Sequence changes in a minibinder against a thioesterase domain-containing protein

Target, a thioesterase domain-containing protein: MEMPDLTGGFVALLGLKFEEASADRVVISWQVRPELHQPFGIQHGGVYCSVVETAASVGGSLWLADRGTVVGVSNQTDFLRAVRDGELTAVGTPVHRGRSQQLWQVEITDADERLVARGQVRLQNLSRD

Starting minibinder, 63 residues: SPRNSTILVPGQLGVIQGKISLEELRQYLKKHGLFDEKKFNRLEEAKRKNIKSFIRAFNEFLQ

Predicted complex (target, then binder):
């Protein structure tokens, strides 16, 4: 089996940069750009959902590590401030990490540290057998 | 760089979860111009210790 291509996919399309990736904390930054806008020129709400999901999934996967894999079960993301441009930063931290499930929270801020969006993701742990 | 992290984080998870070997990761990093021998040697050493050490060492590549 050939090595899977790790360069593509939705994370790369969004232009996400991982500033930190650990079991206890995930930090992602990205630039808001026209390709990420909804039709009336502010960043599409789906971008926030996607970043929240990504931060939680990476953190949860790193915590579960070799004990299994995670899948997302639910994502609740609140959109609190319209943004047209600039850099945004997402910080994901764990709320609960159990045998079966995890809950992660993610806060997204702008360069002035104003809260732009926040979310929670419930992950299902899929144990290794 | 954003492009670098989109390669590095999936590679880290792939190794941790047993989906790719550390040697496969080495070749992939070389192919994409991201290989640093000193950082990778520390990564190999950290992997032999434990997963937490591996994750910490891997964050050096994110920088």

The site comprised a target strand (K17 to S22), helical residues including V11, A12, S61 and L62, and loops around M3 to T7 and A65 to R67. In the starting design, binder helix 1 reached from target K17 and F18 to A65. Helix 2 lay against the target's N-terminal loop, while helix 4 met the strand and target L62, A65 and D66. All structures and outcomes were computed predictions; none was measured. Each candidate was made from, and compared with, the best design so far, called the working design.

(1) I16A was predicted to render the binder far less potent at binding the target than the starting design. Binder I16, in helix 1, had rested against target A65, and with alanine there the binder could not be placed reliably. The larger side chain may have supplied packing that this particular sequence could not spare. The change was dropped.

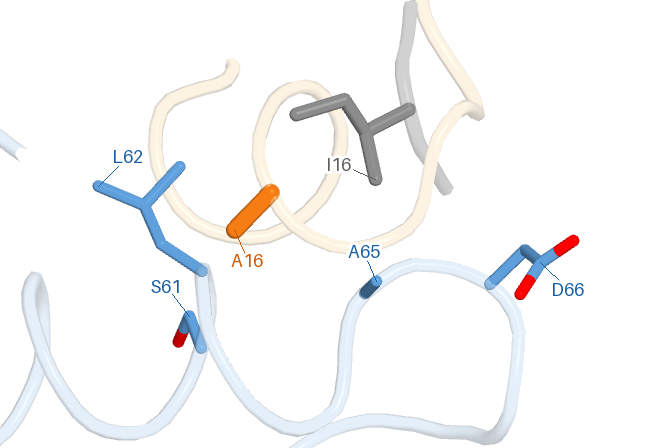
I16A laid onto the earlier design's pose, with the old side chain in gray, the new one in orange, and target S61, L62, A65 and D66 in blue. The close-ups each come from a single predicted structure, whose polar contacts are dashed; the text follows the consensus of the predictions, so the two can differ.

(2) Given P2A and T6L, both in helix 1, the candidate was expected to surpass the working design in binding. Binder T6 had touched target V11 and A12; leucine kept these and also reached target L6, T7 and F18. Binder A2 retained the proline's contact with target K17 but not G15. Elsewhere, binder Q12 gained a hydrogen bond to the backbone of target A21, while binder S5 lost one to target L16. Leucine plausibly suited this largely hydrophobic patch, although the gain could not be divided between the changes. Both were carried forward.

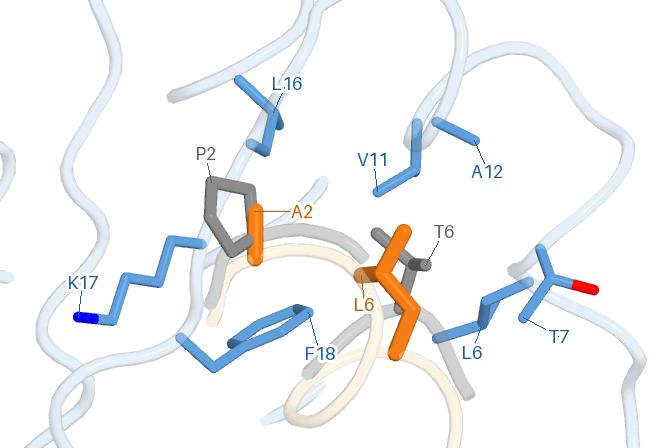
T6L and P2A with target L6, T7, V11, A12, L16, K17 and F18.

(3) The predicted effect of Y28M on binding was negative. Both residues at this helix 2 position lay against target M3, and binder L6 and P10 even gained contacts. The contacts did not explain the decline, and Y28 was retained.

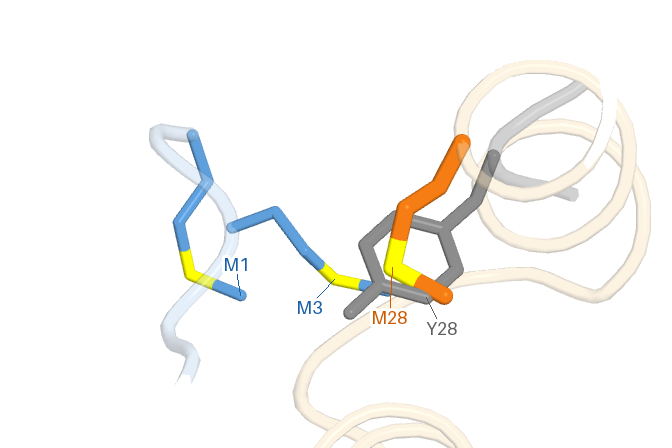
Y28M with target M1 and M3.

(4) I16A, now made alongside A2 and L6, rendered the modelled binder far stickier toward the target. Packing against target A65 gave way to a hydrogen bond between the backbones of binder A16 and target D66, and binder K52 gained a salt bridge to target D24. The same change had done badly in candidate 1, so a small side chain perhaps allowed a closer backbone approach only once helix 1 was better anchored at its other end. I16A joined the working design.

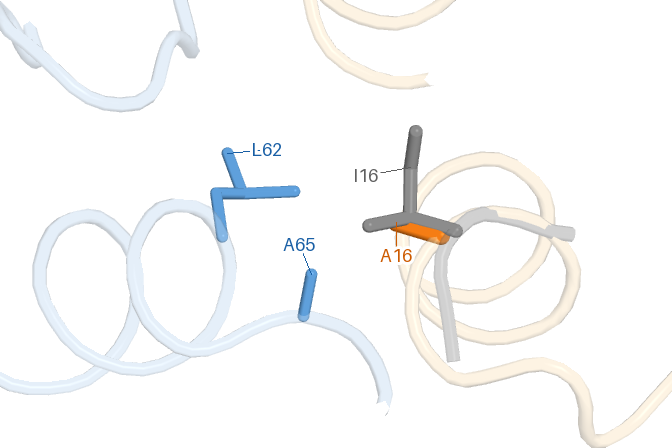
I16A with target L62 and A65.

(5) The R48K candidate was predicted to bind on par with the working design. This helix 3 position kept its positive charge and had no lasting contact with the target in either form. Binder K19 lost contact with target M1 at no apparent cost. The change was not kept.

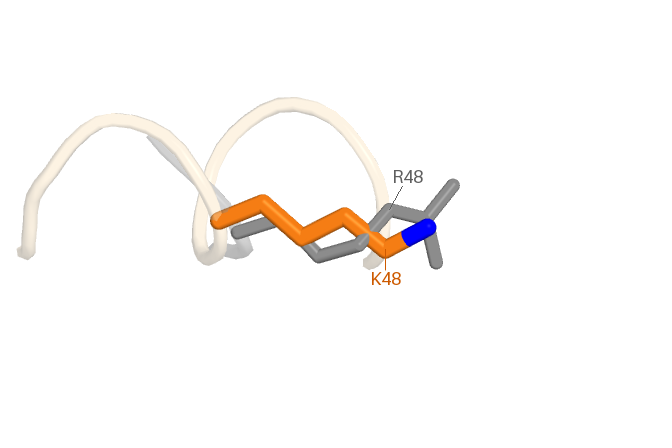
R48K, with no target residue close enough to be drawn.

(6) I20V left the binder about equally potent in predicted binding. Valine, though one carbon smaller, preserved this loop residue's hydrophobic contact with target M3, which probably sufficed. The working design kept I20.

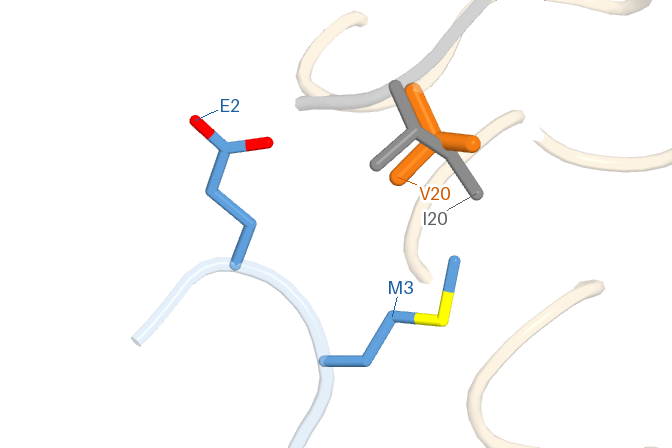
I20V with target E2 and M3.

(7) With R3Y and Q12V in helix 1, the candidate was expected to fall far short of the working design in binding. Binder Y3 touched target T7, as the arginine had. Binder V12, however, lacked the glutamine's hydrogen bond to the backbone of target A21 and only grazed target L62. Losing the long amide side chain was the likelier cause, but neither change was tested alone. Both were discarded.

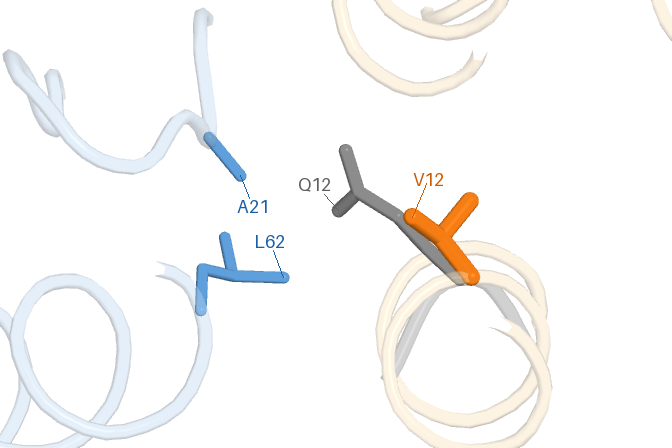
Q12V with target A21 and L62.

(8) The computed effect of I55N on binding was negative. Binder I55, in helix 4, had packed against target S22 and L62, whereas asparagine met only S22. A polar amide was presumably a poor partner for the target leucine, and new contacts from binder Q17 to target R128 and binder E24 to target M1 did not compensate. I55 stayed.

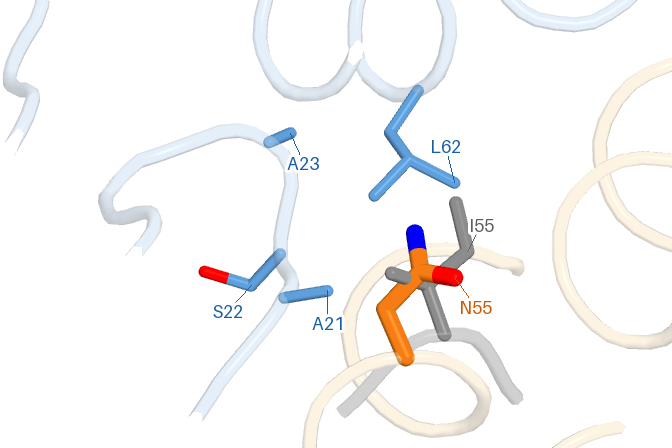
I55N with target A21, S22, A23 and L62.

(9) In the prediction, L6R made the binder far less sticky toward the target. Binder L6 had nestled among target L6, T7, V11, A12 and F18; with arginine, no dependable binding arrangement emerged. Burying a charge in this mostly nonpolar patch was probably costly, and the leucine was kept.

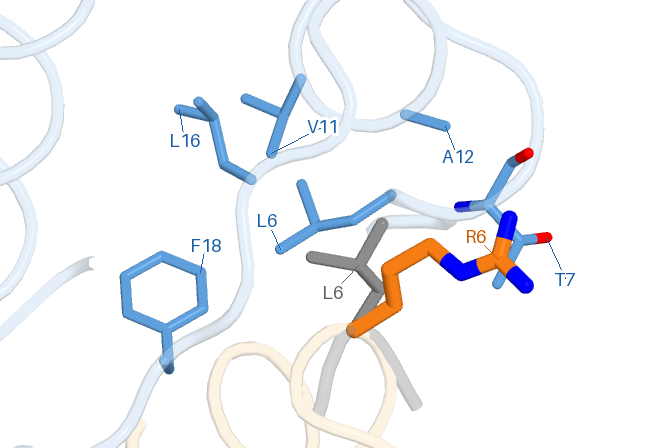
L6R laid onto the earlier design's pose, with target L6, T7, V11, A12, L16 and F18.

(10) The Q12N candidate was predicted to show far weaker binding than the working design, and its position on the target became uncertain. Asparagine retains the amide but is one methylene shorter, so it may have been unable to reach the backbone of target A21 while resting on target L62. Together with candidate 7, this suggested that both length and hydrogen bonding mattered. Q12 was retained.

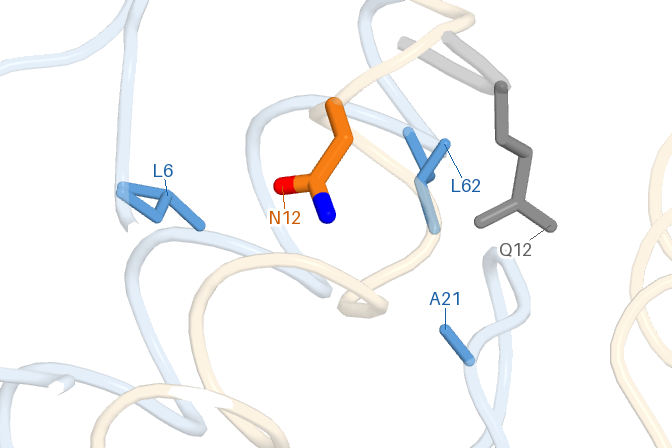
Q12N laid onto the earlier design's pose, with target L6, A21 and L62.

(11) S5E and Y28F together were predicted to render the binder far less potent at binding. Binder S5 had touched target F18 and hydrogen-bonded to its backbone, and binder Y28 had leaned on target M3. The candidate gave no trustworthy complex. Glutamate is larger than serine and normally cannot donate a side-chain hydrogen bond, which may have mattered beside the strand, but loss of the tyrosine hydroxyl could also have contributed. Neither change was adopted.

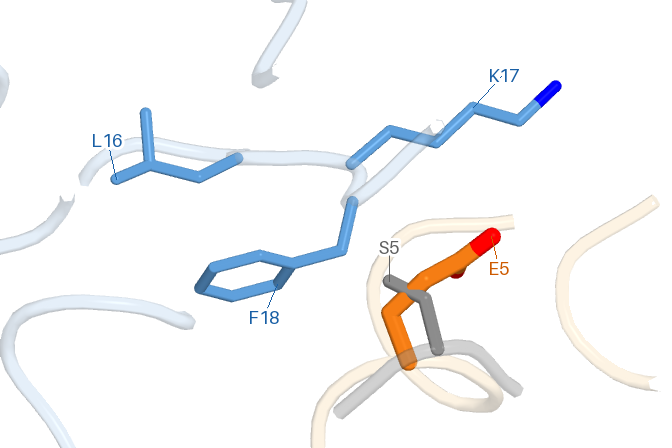
S5E with target L16, K17 and F18.

(12) Given L6T, a return to the starting residue, the candidate was expected to fall far below the working design in binding. It could not be placed with confidence, plausibly because the short, polar threonine covered less of the patch around target V11, A12 and F18. This isolated the value of binder L6 in the working design, where it remained.

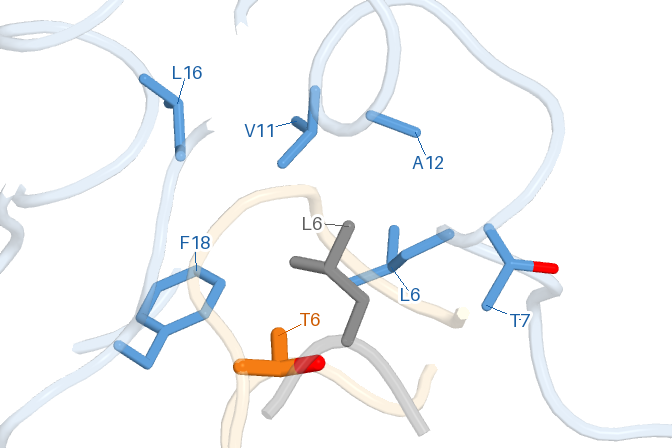
L6T laid onto the earlier design's pose, with target L6, T7, V11, A12, L16 and F18.

(13) The modelled effect of K52Y on binding was positive. Binder K52, in helix 4, had formed a salt bridge with target D24. Tyrosine instead packed against target A23 and W63, and hydrogen-bonded to target R67 and the W63 backbone. A ring tipped with a hydroxyl can combine packing with polar bonds, which apparently outweighed the flexible charge pair. K52Y was carried forward.

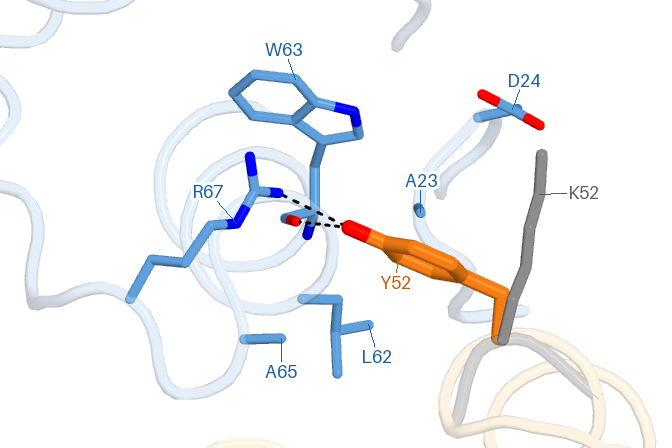
K52Y with target A23, D24, L62, W63, A65 and R67.

(14) As modelled, A2E rendered the binder far less sticky toward the target. Binder A2, at the start of helix 1, had touched target K17. Glutamate might have paired with that lysine, yet it held no persistent contact with the target. The loss of so small a contact did not fully explain the size of the decline. A2 was kept.

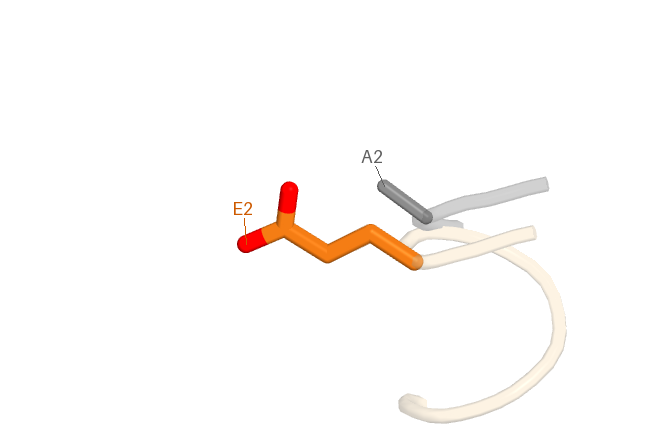
A2E, with the old binder laid onto the new pose and no target residue close enough to be drawn.

(15) The candidate carrying Q12F and I20V was predicted to bind far more weakly than the working design. Binder V20 still met target M3, but binder F12 lost the glutamine's contacts with target A21 and L62, and binder Y52 came away from target A23 and W63. Because I20V had been neutral in candidate 6, the likelier cause was the bulky phenylalanine, which has no amide to offer the target backbone. Both changes were dropped.

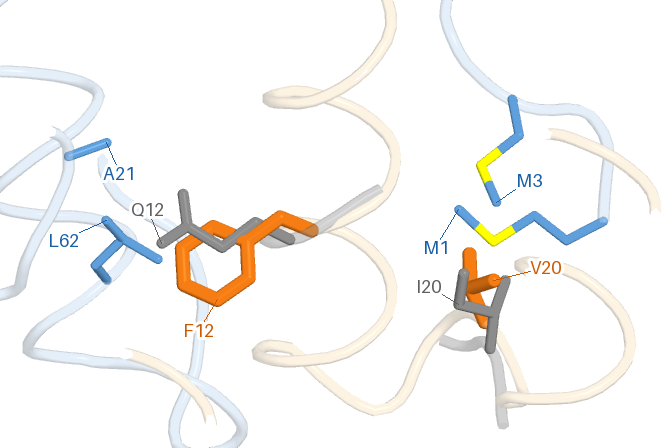
I20V and Q12F with target M1, M3, A21 and L62.

(16) A16E with L62M was computed to leave the binder far less potent at binding, and no reliable complex was obtained. Binder A16 had bonded backbone to backbone with target D66, and binder L62, in helix 4, had lain against target E20. A glutamate near the acidic D66 may have been repelled, although its effect could not be separated from that of the methionine. Neither change was kept.

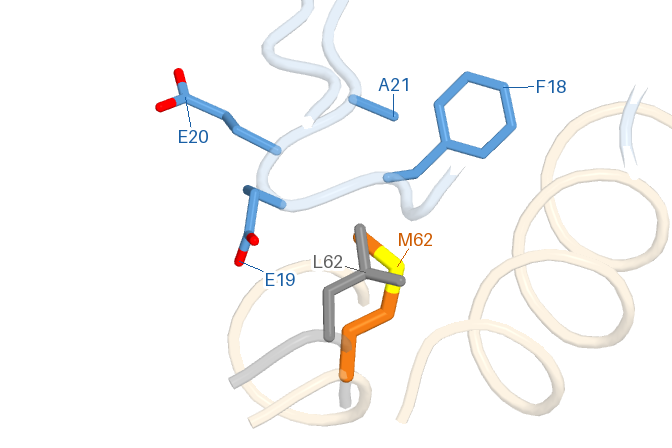
Binder L62M with target F18, E19, E20 and A21.

(17) Given K19R, the candidate was expected to fall far short of the working design in binding. Binder K19, in the loop after helix 1, had no stable target contact at this stage, and arginine preserved its charge, yet the binder's placement became uncertain. The contacts offered no explanation, and K19 stayed.

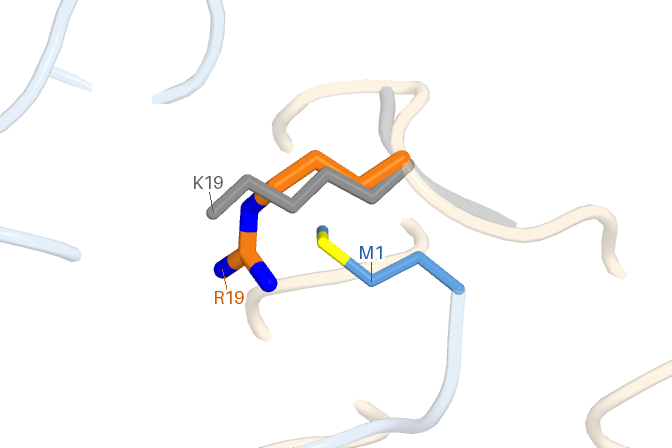
K19R laid onto the earlier design's pose, with target M1.

(18) The predicted effect of G18Y on binding was strongly negative. Binder G18, in the same loop, had only brushed target D66, and the tyrosine candidate found no well-defined position on the target. The loop may have needed glycine's backbone freedom or lacked room for a ring. The change was dropped.

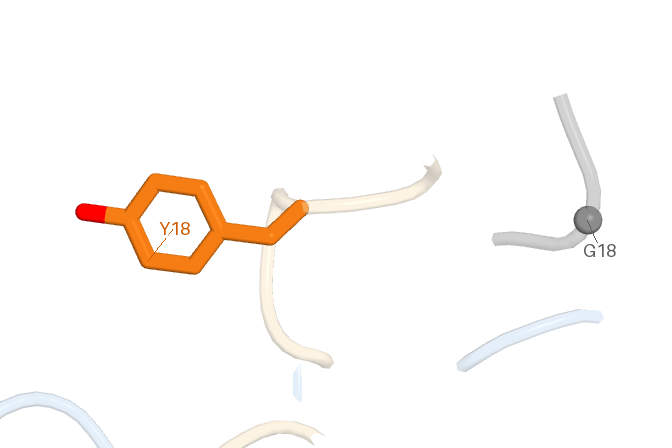
G18Y laid onto the earlier design's pose, with no target residue close enough to be drawn.

The best design overall was candidate 13, which carried P2A, T6L, I16A and K52Y. Its interface was modelled with confidence, and its predicted binding was far better than that of the starting design.

Final sequence: SARNSLILVPGQLGVAQGKISLEELRQYLKKHGLFDEKKFNRLEEAKRKNIYSFIRAFNEFLQ

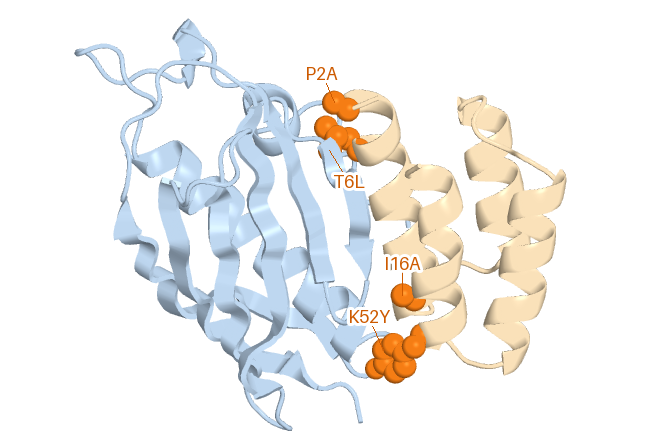
The whole final complex, with the target in pale blue, the binder in pale orange, and side chains that differ from the start as orange spheres.

Against this target, the predictions favored an interface carried by binder helices 1 and 4. In helix 1, they favored leucine at position 6 for the hydrophobic patch around target V11, A12 and F18, and glutamine at position 12 to reach the backbone of target A21. Small residues suited binder positions 2 and 5 beside the target strand, while alanine at position 16 helped only with A2 and L6 already present. In helix 4, they favored tyrosine at position 52, combining packing and hydrogen bonds at target W63 and R67, and a hydrophobic isoleucine at position 55 against target L62. Target M3 was served by binder Y28 and either isoleucine or valine at position 20.

The predictions disfavored arginine or threonine at binder position 6, shorter or nonpolar replacements at 12, methionine at 28 and asparagine at 55. Every candidate with glutamate at binder position 2, 5 or 16 fared far worse, although only A2E was tested alone. They also favored leaving binder G18 and K19 unchanged, even though these loop residues had little contact with the target.